The target is NAD(P)H-quinone oxidoreductase subunit I, chloroplastic, from Bacteria.

Target sequence, possibly one domain of the protein: MRRYEQGSFYLAIEPRRCKGCGVCVQSCPQGVLALNGEGKVEAVEIARCVFCGICEQRCPDFAISVHKERVIQPSFV

Starting antibody Fv, with heavy (HC) and light (LC) chains each numbered sequentially: VH: EVQLQESGAELVRPGTSVKMSCKAAGYTFEDYGIGWVKQRPGHGLEWIGDIVLMNGFTNYNEKFKGKATLTADTSSSTAYMQLSSLTSEDSALYYCARIDYYEYFSMDYWGQGTLVTVSA VL: DIVMTQSPASLSASVGETVTITCRASENVNDFLTWYQQKQGKSPQLLVYNANTLEEGVPSRFSGSGSGTQFSLKINSLQPEDFGSYYCQHNYFYPRTFGTGTKLEIK

All structures and changes in binding described here are predicted, not measured.

## Design 1: HC 55 and LC 94

If you make HC N55->Y/LC Y94->K in this binder, predicted binding goes down sharply. In the starting design, HC N55 in CDR-H2 hydrogen-bonds to target Q6 and the A47 backbone, while LC Y94 in CDR-L3 hydrogen-bonds to Q30 and lies against R48. The variant cannot be placed reliably, so neither replacement can be singled out. The starting design remains the running best.

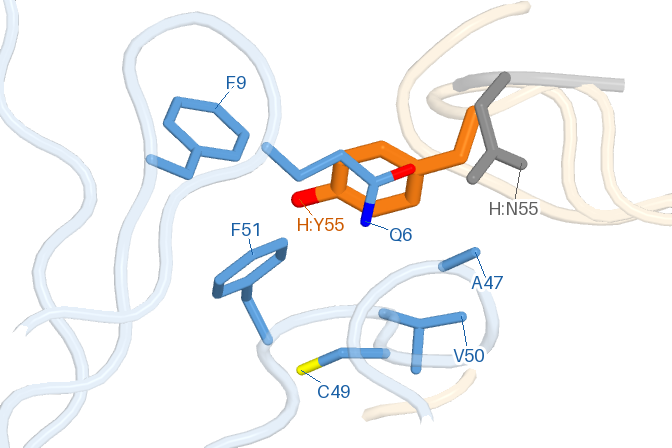
HC N55->Y laid onto the earlier pose near Q6, F9 and A47, with the old side chain gray, the new one orange and target residues blue. In every panel, a dashed line is a polar contact in that particular model; the text goes by what most predictions agree on, which may be fewer bonds.

## Design 2: HC 55 and LC 91

Modelling HC N55->P/LC N91->T gives improved binding. Proline gives up the asparagine's hydrogen bonds and rests against target Q6, possibly stiffening CDR-H2. LC 91 only grazes target P29 with either residue. Nearby, LC N30 gains a hydrogen bond to the target's Q26 backbone, LC F32 trades R58 for P29, and HC Y104 picks up R58. The credit cannot be divided, and both replacements are carried forward.

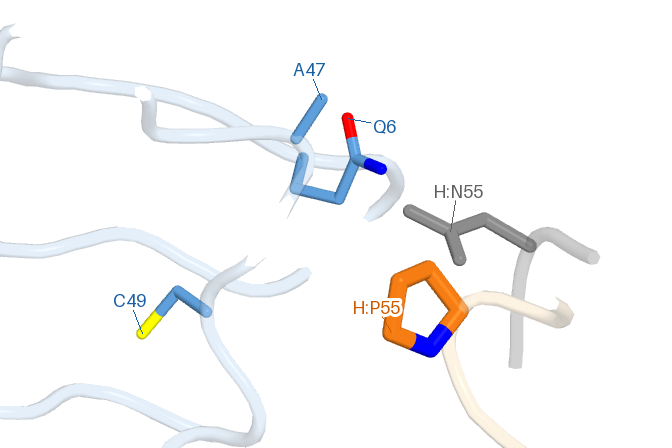
HC N55->P beside target Q6, A47 and C49.

## Design 3: LC 92

The LC Y92->H variant is predicted to gain affinity. Histidine keeps this CDR-L3 position's hydrogen bond to the target's Q26 backbone but lets go of P29, which LC R96 now lies against. The smaller ring may leave room for the arginine to settle. This becomes the running best.

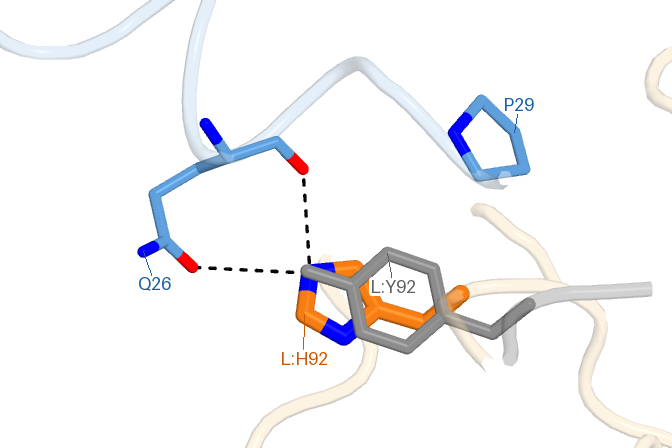
LC Y92->H beside target Q26 and P29.

## Design 4: HC 55 and HC 105

If HC P55->E/HC F105->L is engineered in, the target is expected to find the binder a much looser partner. Glutamate still touches target Q6. In CDR-H3, however, HC F105 spans target loop residues P29, Q30, V50 and C52, and leucine reaches only P29. LC H92 also loses its hydrogen bond. The missing ring is a plausible cause, though the pair does not isolate it.

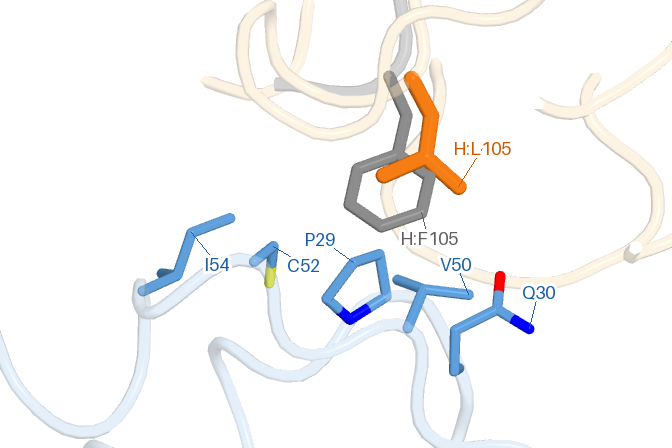
HC F105->L among target P29, Q30, V50, C52 and I54.

## Design 5: LC 96

LC R96->S likely makes a far looser binder than the running best, by prediction. The arginine, in CDR-L3, lies along target P29 and hydrogen-bonds to its backbone and to Q30. Serine appears too short to do any of this and holds no stable contact. HC Y102 also loses target C52 and K68.

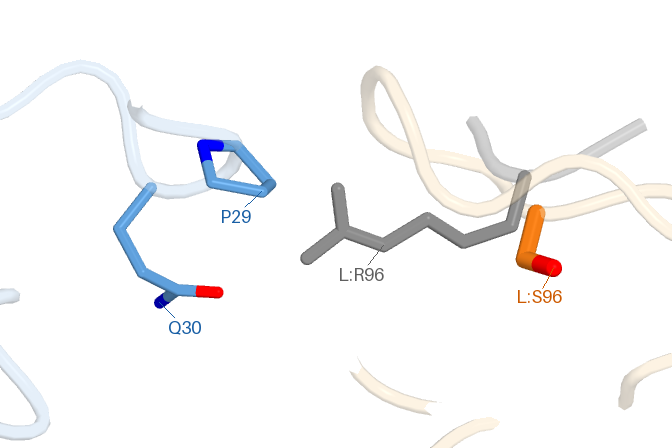
LC R96->S facing target P29 and Q30.

## Design 6: HC 105

If you make HC F105->I, computed binding drops steeply. Isoleucine keeps target P29 and Q30 but misses V50 and C52. Hydrogen bonds from HC N59 and LC H92 also disappear, and a new salt bridge from HC D31 to target R70 does not compensate. Together with the leucine variant, this suggests that hydrophobicity is not enough: the site needs the ring's breadth.

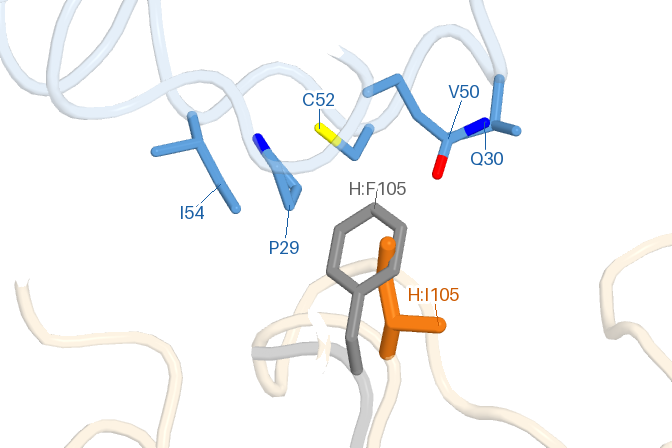
HC F105->I among target P29, Q30, V50, C52 and I54.

## Design 7: HC 57

The prediction for HC F57->Y is improved binding. The CDR-H2 ring still lies against target R48, and the residue now hydrogen-bonds to Q30 and the R48 backbone. The added hydroxyl seems to satisfy nearby polar groups at no cost in packing. It joins the running best.

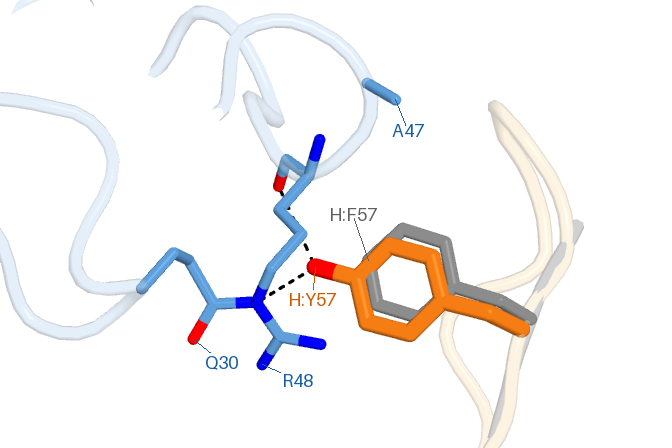
HC F57->Y beside target Q30, A47 and R48.

## Design 8: HC 57

The HC Y57->T variant is expected to lose affinity. Threonine only brushes target Q30 and A47, without tyrosine's hydrogen bonds or its contact with R48, although HC P55 now touches that arginine. A hydroxyl apparently helps only on a side chain long enough to deliver it.

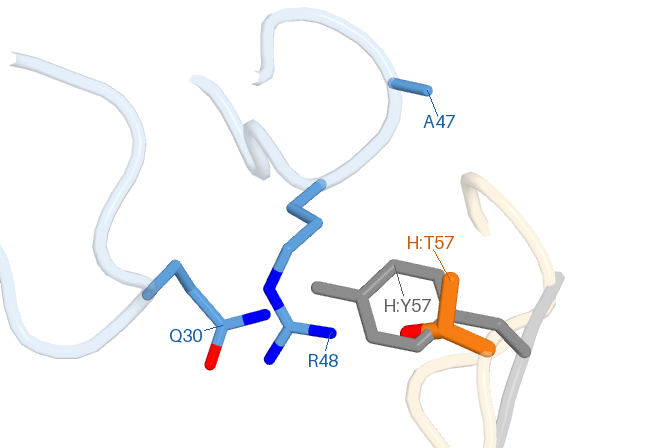
HC Y57->T beside target Q30, A47 and R48.

## Design 9: LC 91 and LC 94

With LC T91->V/LC Y94->D engineered in, the target is predicted to find a far looser partner. Valine, like threonine, scarcely meets target P29. Aspartate gives up the tyrosine's packing and hydrogen bond at Q30 for a glancing contact with R48, and LC R96 loses its packing against P29. The contacts point toward LC 94, but valine may contribute.

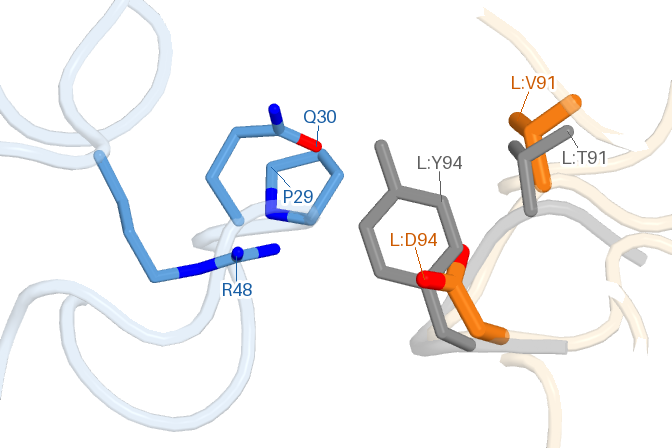
LC Y94->D and LC T91->V near target P29, Q30 and R48.

## Design 10: HC 59 and LC 94

HC N59->Y/LC Y94->D likely gives a much looser binder than the running best in the model. In CDR-H2, tyrosine replaces the asparagine's hydrogen bond to target R48 with packing and a bond to its backbone, while the aspartate forms a salt bridge with the same arginine. But the pose shifts, and both LC 94 and HC Y57 lose their hydrogen bonds to Q30. New contacts with R48 seem a poor exchange for that network.

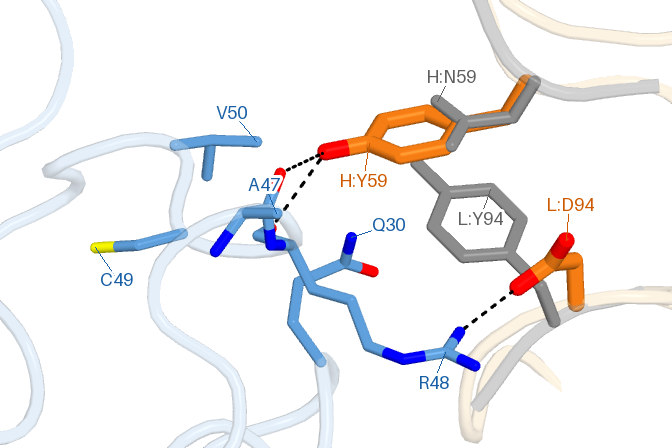
HC N59->Y and LC Y94->D near target Q30 and R48, with the old binder laid onto the new pose.

## Design 11: HC 102 and LC 93

If you make HC Y102->T/LC F93->K, predicted binding goes up. HC Y102 in CDR-H3 is by now only skimming target F51 and C52, and threonine still skims C52. In CDR-L3, lysine retains little of the phenylalanine's contact with target P29, while neighbouring LC H92 settles against Q26. These contacts do not clearly explain the gain or assign it to either replacement. Both are carried forward.

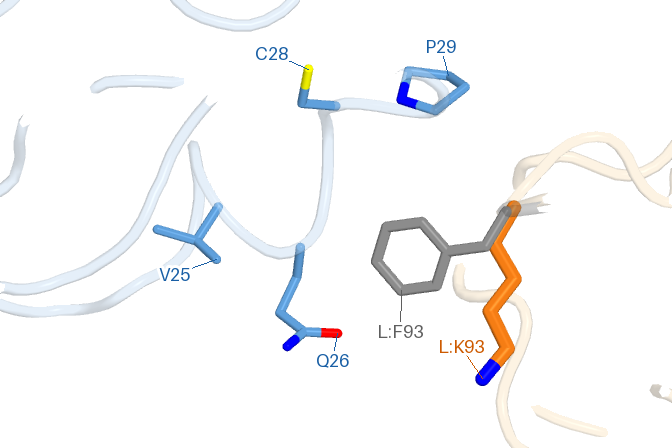
LC F93->K near target V25, Q26, C28 and P29.

## Design 12: HC 59

Modelling HC N59->Q gives impaired binding. Both amides hydrogen-bond to target R48, so the contacts do not explain the loss. The longer, more flexible glutamine may cost more to hold in place.

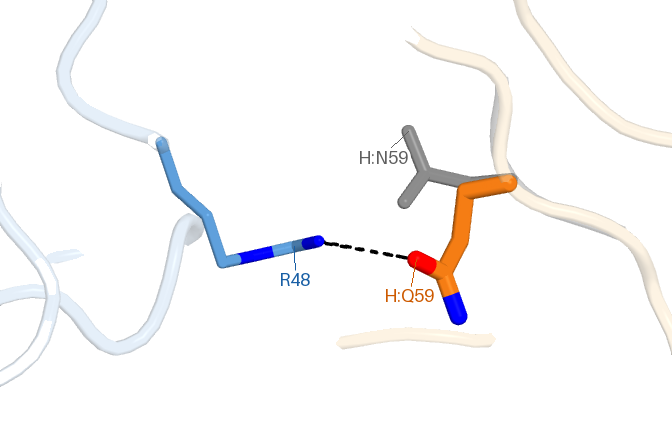
HC N59->Q beside target R48.

## Design 13: LC 92 and LC 96

The LC H92->L/LC R96->H variant is predicted to lose affinity. Leucine has no side-chain donor for the target's Q26 backbone and touches Q26 and P29 only lightly. Histidine at LC 96, like serine earlier, fails to hold P29 or Q30. HC Y104 gains a hydrogen bond to target Q57, but that is not enough. Either replacement could account for the decline.

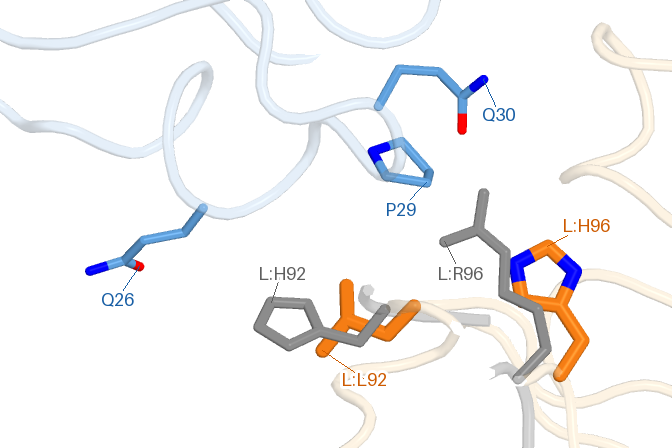
LC H92->L and LC R96->H near target Q26, P29 and Q30.

## Design 14: HC 57

If HC Y57->A is engineered in, the target is expected to find a looser partner. Alanine makes no lasting contact where tyrosine links target Q30 and R48. With no other contacts changing, the loss probably reflects the tyrosine's own contribution.

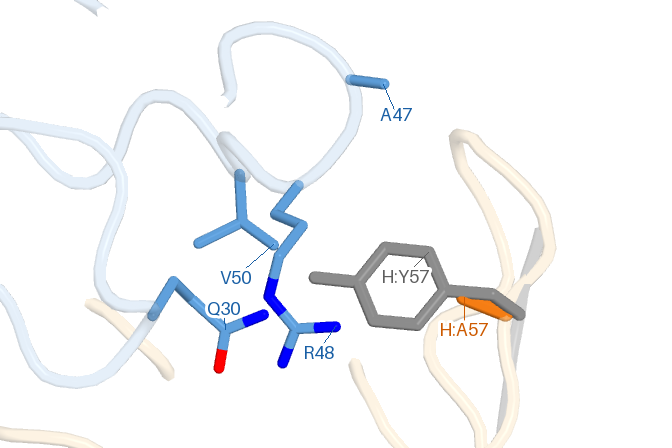
HC Y57->A near target Q30, A47, R48 and V50.

## Design 15: LC 94

LC Y94->T likely loosens binding relative to the running best, as computed. Threonine loses both the packing and the hydrogen bond at target Q30, and LC H92 no longer rests against Q26. This isolates LC 94 and suggests that the tyrosine's reach matters, in line with the earlier paired replacements here.

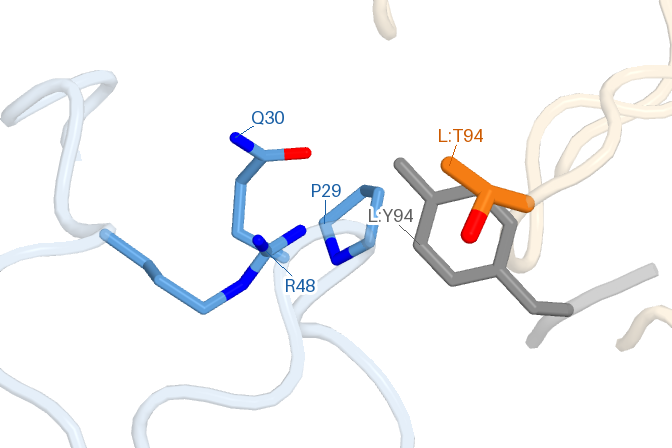
LC Y94->T near target P29, Q30 and R48.

## Design 16: HC 57

If you make HC Y57->W, modelled binding goes down. Tryptophan lies against target R48 but forms neither of tyrosine's hydrogen bonds, and HC F105 loses its contact with target I54. Alongside phenylalanine, threonine and alanine, this suggests that the position needs a ring and a well-placed hydroxyl together.

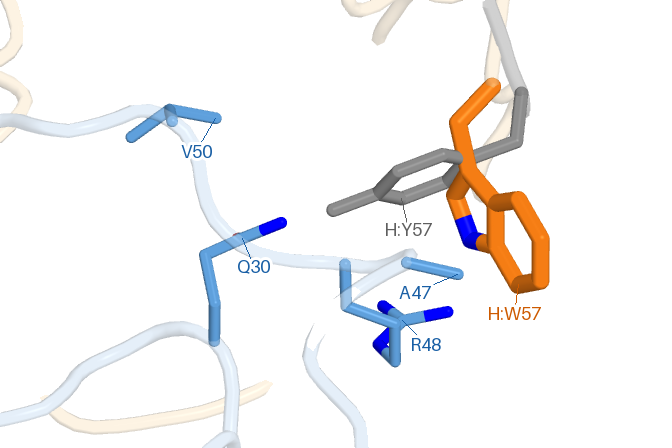
HC Y57->W near target Q30, A47, R48 and V50.

## Design 17: HC 105 and LC 32

The prediction for HC F105->I/LC F32->W is severely impaired binding. In the running best, LC F32 in CDR-L1 touches target S27 and shares P29 and I54 with HC F105. The variant yields no trustworthy pose. Since HC F105->I is already very costly alone, this says little about the tryptophan.

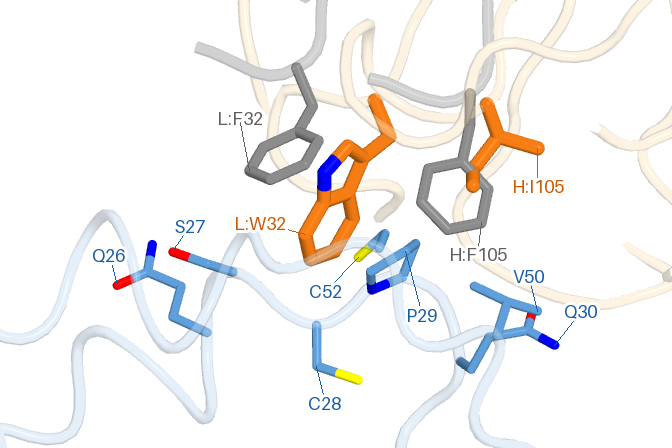
LC F32->W and HC F105->I near target S27, P29, Q30, V50 and C52.

## The overall best and what the target favors

Design 11 is the overall best, with a confidently modelled interface and far better predicted binding than the start. It carries HC N55->P/F57->Y/Y102->T and LC N91->T/Y92->H/F93->K.

Final sequence: VH: EVQLQESGAELVRPGTSVKMSCKAAGYTFEDYGIGWVKQRPGHGLEWIGDIVLMPGYTNYNEKFKGKATLTADTSSSTAYMQLSSLTSEDSALYYCARIDYTEYFSMDYWGQGTLVTVSA VL: DIVMTQSPASLSASVGETVTITCRASENVNDFLTWYQQKQGKSPQLLVYNANTLEEGVPSRFSGSGSGTQFSLKINSLQPEDFGSYYCQHTHKYPRTFGTGTKLEIK

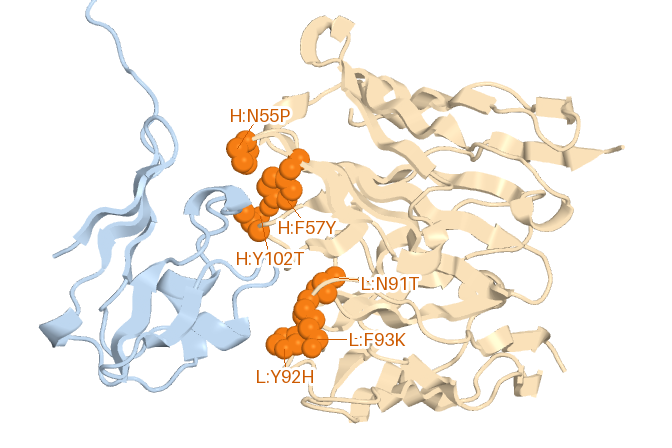
The final complex, with the target pale blue, the binder pale orange and side chains that differ from the start as orange spheres.

The predictions favor a binder built around the target's P29–Q30 loop. That means phenylalanine at HC 105 to cover it along with V50, C52 and I54, arginine at LC 96 to reach the P29 backbone and Q30, and tyrosines at HC 57 and LC 94 to hydrogen-bond to Q30. Target R48 is best served by HC Y57 and the short amide of HC N59, and the Q26 backbone by a compact donor, histidine, at LC 92.

HC Y101 on target V50, HC Y104 and LC D31 on R58, LC N30 on Q26 and LC F32 on S27, P29 and I54 complete the core, though none is tested alone. The replacements at HC 55, HC 102, LC 91 and LC 93 are supported only as pairs.

The predictions argue against branched aliphatic residues at HC 105, shorter side chains at HC 57, LC 94 or LC 96, larger ones at HC 57 or HC 59, and giving up hydrogen bonds to target Q30 for a salt bridge with R48.